Shaping a helical minibinder against RuvC

This site asks a binder to satisfy several kinds of chemistry at once. Greasy leucine and methionine side chains lie beside a charged arginine and a polar glutamine, while loops containing glycine and serine offer little more than backbone. The target is the crossover junction endodeoxyribonuclease RuvC from an Acidobacteriota bacterium.

Target sequence: MLILGIDPGSAATGYGLVESRSGLLRALTHGAITPPSRLLFLDRLPYIAAAIEALLQSVAPDGAAIEDIFHSRNSRVALRLGCVRGAALLPILRAGVPVFEYPPRLVKKAVTGSGAAEKEQVRRMVRLLLGLGDVPLALDASDALAVAVCHAHALPDRRVRENALRA

The starting binder, 73 residues long: ETESEILEEKIKILENFIKEVRSNPSEAREELKSYKEEWKELMKKAGGKLDPNIFKYMILYGEQLIEEIEEEQ

Modelled complex:
Amino acid sequence: MLILGIDPGSAATGYGLVESRSGLLRALTHGAITPPSRLLFLDRLPYIAAAIEALLQSVAPDGAAIEDIFHSRNSRVALRLGCVRGAALLPILRAGVPVFEYPPRLVKKAVTGSGAAEKEQVRRMVRLLLGLGDVPLALDASDALAVAVCHAHALPDRRVRENALRA
Amino acid sequence: ETESEILEEKIKILENFIKEVRSNPSEAREELKSYKEEWKELMKKAGGKLDPNIFKYMILYGEQLIEEIEEEQ
Repeated sequence: MLILGIDPGSAATGYGLVESRSGLLRALTHGAITPPSRLLFLDRLPYIAAAIEALLQSVAPDGAAIEDIFHSRNSRVALRLGCVRGAALLPILRAGVPVFEYPPRLVKKAVTGSGAAEKEQVRRMVRLLLGLGDVPLALDASDALAVAVCHAHALPDRRVRENALRA
Repeated sequence: ETESEILEEKIKILENFIKEVRSNPSEAREELKSYKEEWKELMKKAGGKLDPNIFKYMILYGEQLIEEIEEEQ
């Protein structure tokens, strides 16, 4: 099972590809899409979309995972994030890849067992569960991998049903 | 005990297990037994503050890692 995690951001959009096999998780690729700093916001959107489209030409995920939109006190920030989110999701959806959304508290809970986990604790668990060791890991890529791990942990019910159909 | 302290202990359990099993594959099954007991004790100590699904994932993770290491030998 291949899961593409996405952490949208106009300055940097994180991505991570996680393989889930019988409960063992492995990171296959991860990184951040960083549009040139001189691009205006609207020009960053097609840059991000094109980068994700290019990624999908080299990988074939079974599903994509993204954090649900959380409430922000600044509605302009929320709207811009929504635009970046849409730009990241569109090539995924057009490729026929199903998209799953997870609340931030649930992502923390799925990775660490607690929805109140600190960012550093989430990051350390991501490194351990995915066998990343000392590999450089951008913060946005870590967040993208965390939501992919969350989705992998949600799959036990679906995997059980799929295995039952094969048997 | 605070949720942060419980989380830190959990991270250490997983971290130590991976290190010991990869460093000493011939004793991996014994390390798996210790790992499972440490998780059971942590879940009791947490008193319901940890999601029970994390216990299932960590036990399954431990079992699968040992199987892969044994297949490589």

All structures and binding outcomes described here are computed, and none has been measured. Each step makes one or more replacements in the parent sequence, meaning the best design so far.

Step 1 is I18→S/K49→T. Binder I18, in helix 1, only grazes target L128, and the loop residue K49 only grazes target G113. The variant ranks about the same, so the parent sequence stays. The new side chains remain just as peripheral, which suggests that neither position contributes much here. Some packing by binder L50, L60 and Y61 disappears without evident cost.

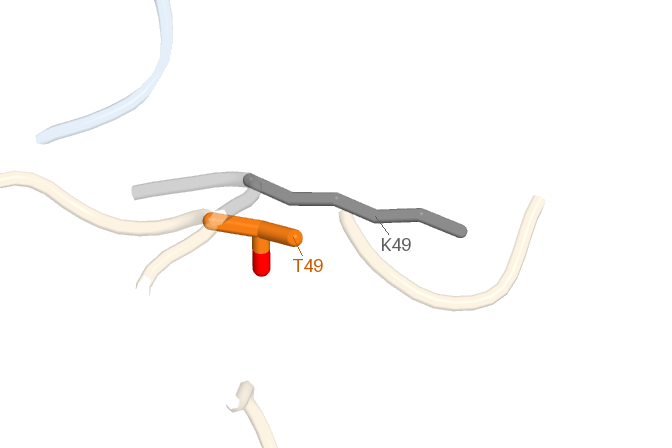
Close-up of K49→T, with the old side chain gray and the new one orange; target residues are blue in close-ups, but none is near enough to appear here. These views use one predicted model apiece and draw its polar contacts as dashes; the text follows the consensus of the predictions, so the two can differ.

Step 2 is L14→Y/E68→F. L14 in helix 1 rests against target M125, L128 and L129, while E68 in helix 3 brushes target L24. The pair is predicted to diminish binding, and no reliable bound structure emerges. Tyrosine may be too bulky and polar for that hydrophobic patch, though its effect cannot be separated from that of F68.

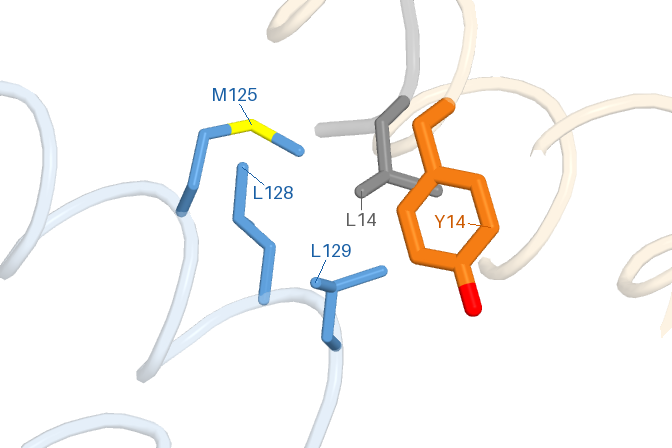
L14→Y beside target M125, L128 and L129.

Step 3 makes I11→T/E15→K in helix 1. I11 lies against target Q121, R124 and M125, and E15 forms a salt bridge with target R124 while touching L128. This design ranks lower and cannot be placed on the target with confidence. A plausible cause is that lysine puts a positive charge beside the arginine, although the polar threonine could also contribute.

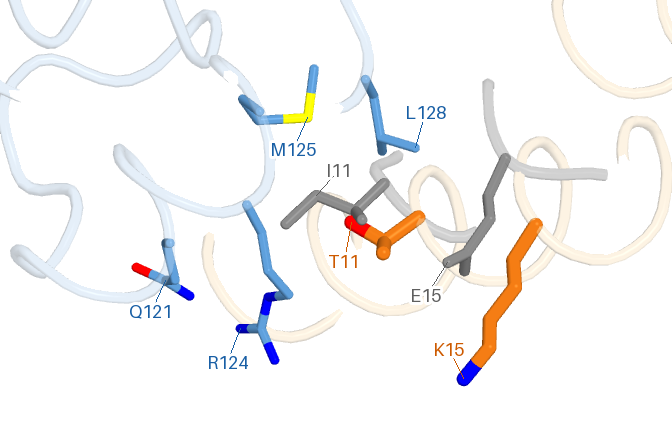
I11→T/E15→K with target Q121, R124, M125 and L128.

Step 4 tries E8→L/L50→I. E8 in helix 1 also pairs with target R124, and L50 in the binder's loop leans on target G113. The variant is predicted to bind more weakly, and its position on the target is uncertain. Leucine cannot form a salt bridge, which may explain the decline, but the altered shape at position 50 might matter too.

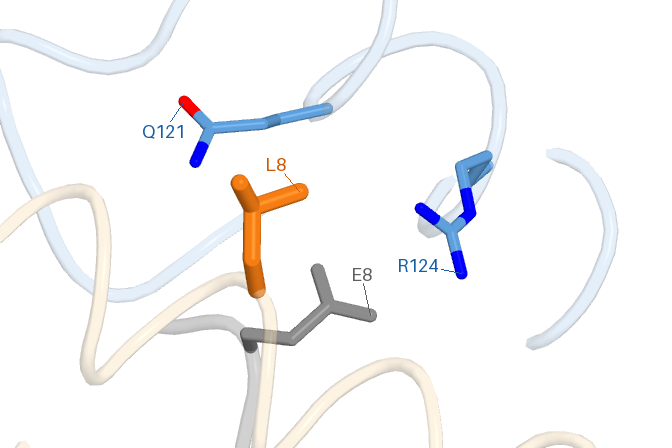
E8→L near target Q121 and R124.

Step 5 makes Y57→Q/E68→I in helix 3. Y57 lies against target H153 and hydrogen bonds to its backbone, whereas E68 scarcely reaches target L24. The design ranks worse, with no dependable model of the complex. Since Y57 is the more engaged residue, losing its aromatic ring is the likelier cause.

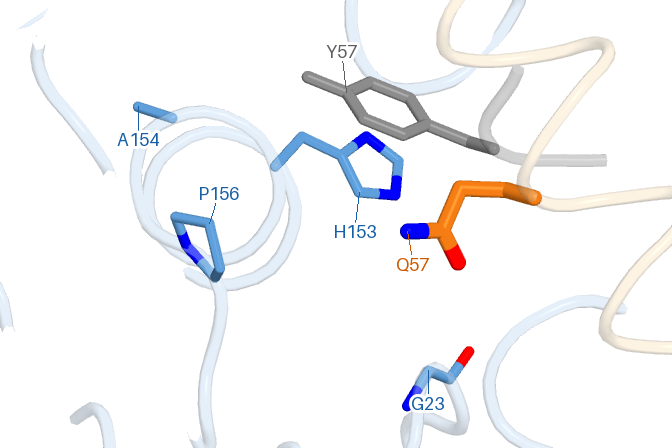
Y57→Q with target G23, H153, A154 and P156.

Step 6 is L7→A/L65→I. L7 in helix 1 nestles among target T112, S114, A117 and Q121, and L65 in helix 3 lightly touches target L24. Binding is predicted to weaken, and the bound arrangement is unresolved. Alanine is probably too short to fill the space that leucine occupies, though I65 may share the blame.

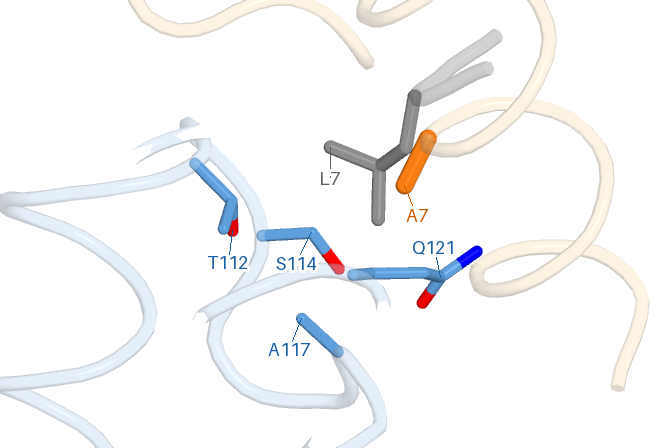
L7→A among target T112, S114, A117 and Q121.

Step 7 combines L50→M/E68→F, changing the loop contact with target G113 and the glancing helix 3 contact with target L24. It ranks lower. There is no trustworthy complex, so contacts cannot explain the result. Each variant with a hydrophobic residue at position 68 has fared worse, but always alongside another replacement.

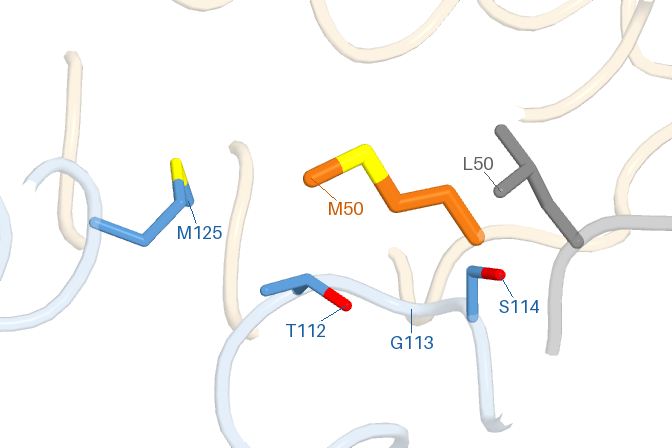
L50→M with target T112, G113, S114 and M125.

Step 8 is I11→A/I54→F. I11 touches target Q121, R124 and M125, and I54 in helix 3 meets target T112 and G113. The design is predicted to bind far more tightly and becomes the parent sequence. F54 extends across target A110, V111, T112 and G113, while A11 keeps only R124 and binder L60 leaves target G23. The broad ring probably covers this helix end better than isoleucine does, and the smaller residue at position 11 may help it settle. Neither replacement can take sole credit from this step.

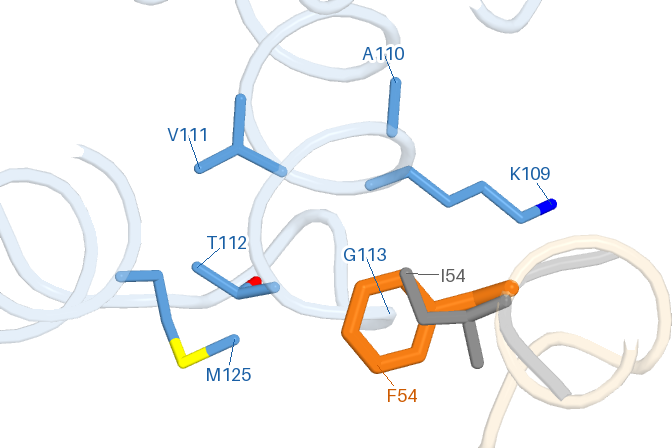
I54→F with target K109 through G113 and M125.

Step 9 makes L7→I alone. In the current parent sequence, L7 contacts target A117 and Q121. The variant ranks far higher and is carried forward. I7 keeps those contacts and adds target S114, while binder S4 and E8 gain hydrogen bonds to target Q121. Binder K10, L50 and D51 give up some contact with target T112 and G113. Leucine and isoleucine are the same size, so shape is the likely explanation: branching nearer the backbone may seat helix 1 better against Q121.

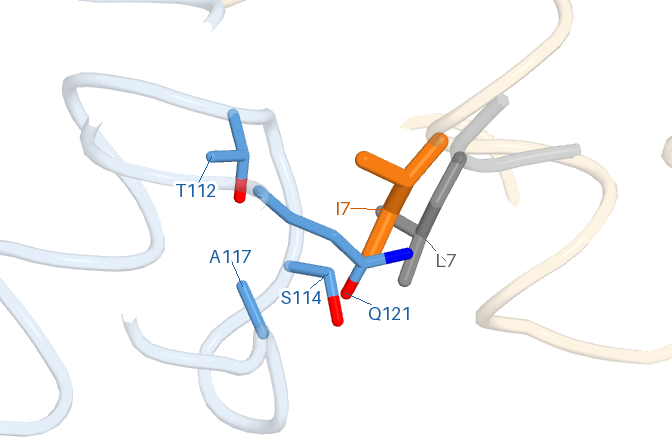
L7→I among target T112, S114, A117 and Q121.

Step 10 makes F54→L/L60→I in helix 3. In this parent's model, F54 spans target A110 through G113 and reaches M125, and L60 again touches target G23. The design ranks far worse and has no convincing bound structure. Read with step 8, this suggests that position 54 benefits from a broad ring as well as hydrophobicity, although I60 is not tested separately.

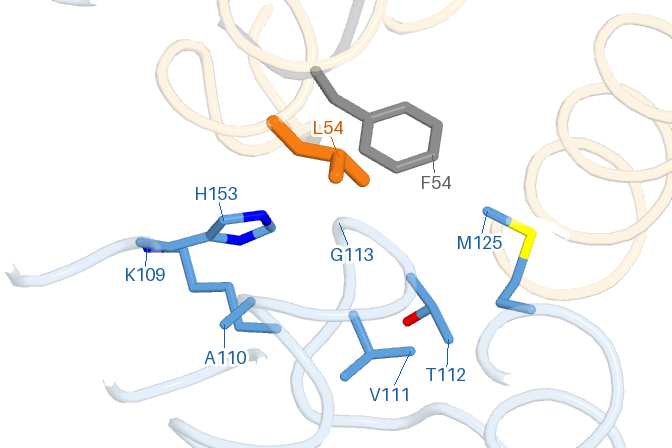
F54→L with target K109 through G113, M125 and H153.

Step 11 is E3→K/I7→A, in helix 1. E3 hydrogen bonds to target S114, and I7 fits against target S114, A117 and Q121. The pair is predicted to diminish binding greatly, leaving the binder's placement in doubt. As in step 6, alanine may leave a gap, and reversing the charge at position 3 could add to the loss.

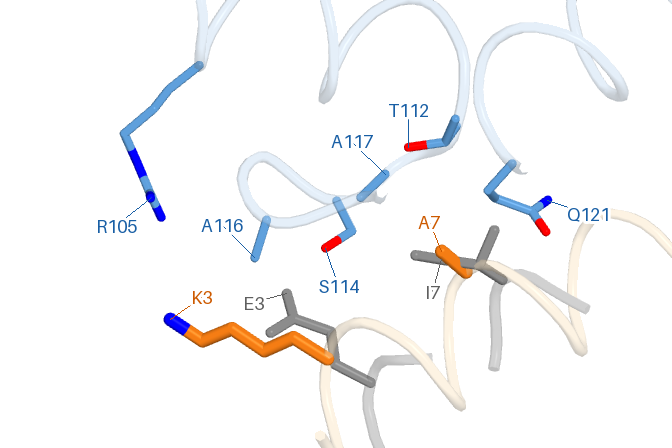
E3→K/I7→A with target R105, T112, S114, A116, A117 and Q121.

Step 12 tries K10→Q/Q64→N. K10 in helix 1 hydrogen bonds to the backbone of target T112, and Q64 in helix 3 rests on target S22. The result ranks better and becomes the parent sequence. Q10 preserves the backbone bond, while N64 lies against target G23 and L24 and hydrogen bonds to the G23 backbone. Binder L14 regains target M125, and binder L50 and D51 recover their packing and backbone bond with target G113, though L60 loses G23. The shorter amide may suit the exposed backbone of the target loop, but Q10 could contribute as well.

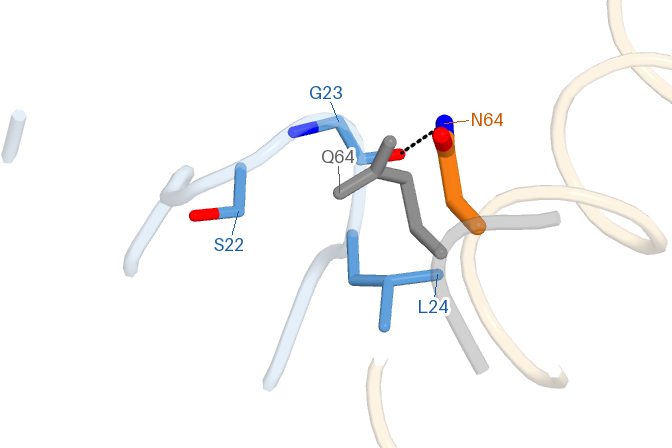
Q64→N beside target S22, G23 and L24.

Step 13 makes L60→T, at a helix 3 position that now has no lasting contact with the target. Predicted binding is essentially unchanged, and the parent sequence is kept. T60 finds no stable partner either, which probably explains the indifference. Elsewhere, binder I7 picks up target T112 and binder L14 loses target M125.

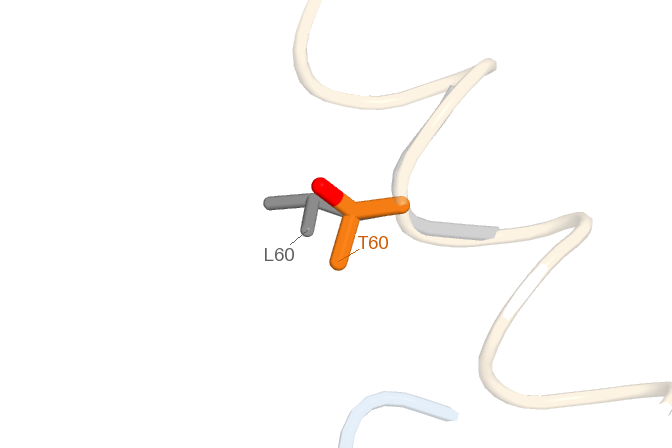
L60→T, with no target residue near enough to be drawn.

Step 14 is K33→R/L60→T. Neither K33, in helix 2, nor L60 touches the target consistently. The variant ranks about level and is not adopted. Both new residues also lack steady contacts, so these positions seem tolerant. Binder E8 loses its bond to target Q121 and binder L14 its contact with target M125, showing that modelled contacts can shift without moving the ranking.

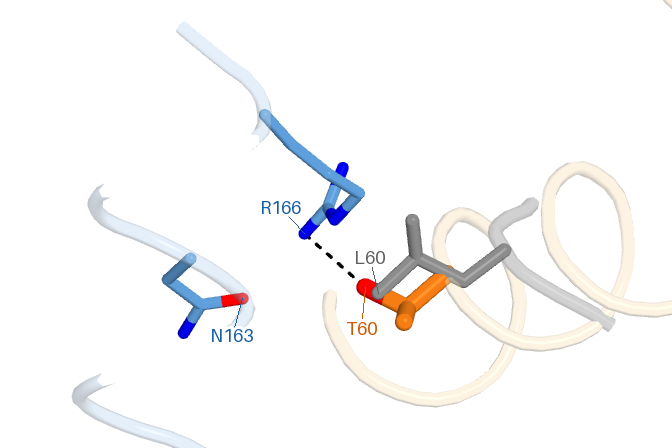
L60→T with target N163 and R166.

Step 15 tries E3→D/L65→I. E3 hydrogen bonds to target S114, and L65 skims target L24. The design is predicted to bind more weakly. D3 only brushes target S114 and A116, although I65 now sits against target L24. Aspartate keeps the charge but may be too short to hold the hydrogen bond. L65→I also appears in step 6, however, so it may carry a cost of its own.

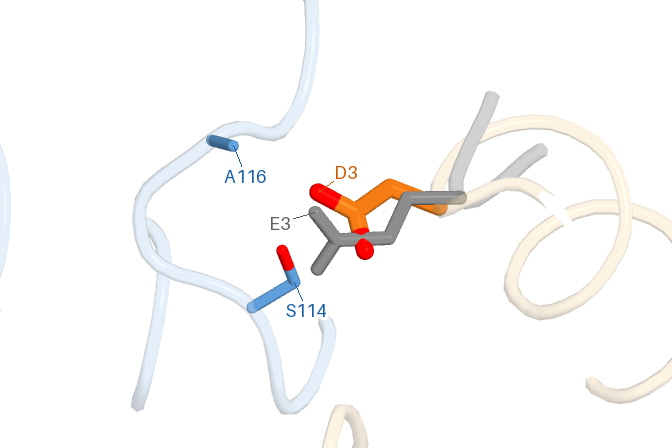
E3→D near target S114 and A116.

Step 16 is E3→N/F54→I. E3 bonds to target S114, and F54 covers target A110 through G113. The variant ranks lower, so the parent sequence stands. N3 loses the hydrogen bond, I54 reaches only target T112 and G113, and binder N64 moves its backbone bond from target G23 to S22. Both replacements reduce reach, and either or both could account for the decline.

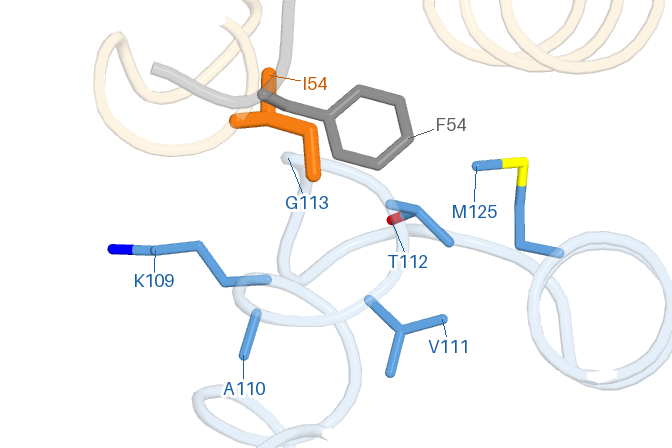
F54→I with target K109 through G113 and M125.

The best design overall comes from step 12. It carries L7→I/K10→Q/I11→A/I54→F/Q64→N, has a confidently modelled interface, and is predicted to bind far more tightly than the starting binder.

Final sequence: ETESEIIEEQAKILENFIKEVRSNPSEAREELKSYKEEWKELMKKAGGKLDPNFFKYMILYGENLIEEIEEEQ

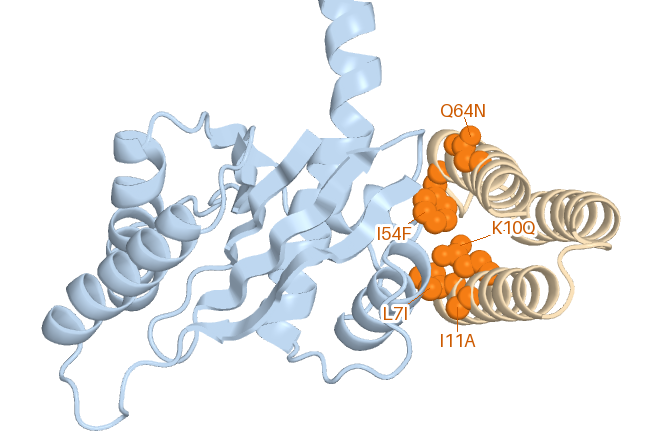
The final complex, with the target pale blue, the binder pale orange and the side chains that differ from the start shown as orange spheres.

Against this target, the predictions favor an interface carried by binder helices 1 and 3, with loop residues L50 and D51 meeting target G113. The clearest preference is for isoleucine at position 7, against target S114, A117 and Q121. Several paired replacements point to phenylalanine at position 54 over target A110 through G113, accompanied by a small alanine at 11. The favored design also keeps leucine at 14 on the target's M125, L128 and L129 patch, supported by binder M58 and Y61, and tyrosine at 57 against target H153.

Among polar residues, the predictions favor glutamates at 8 and 15 for target R124, a glutamate at 3 long enough to reach target S114, and glutamine at 10 with asparagine at 64 to bond to the target backbone. Positions 33 and 60 appear to offer little gain. On the evidence of paired replacements, the changes to avoid are shrinking positions 3, 7 or 54, placing lysine at 3 or 15, removing the acid at 8 or the ring at 57, crowding position 14, and possibly adding isoleucine at 65 or a hydrophobic side chain at 68.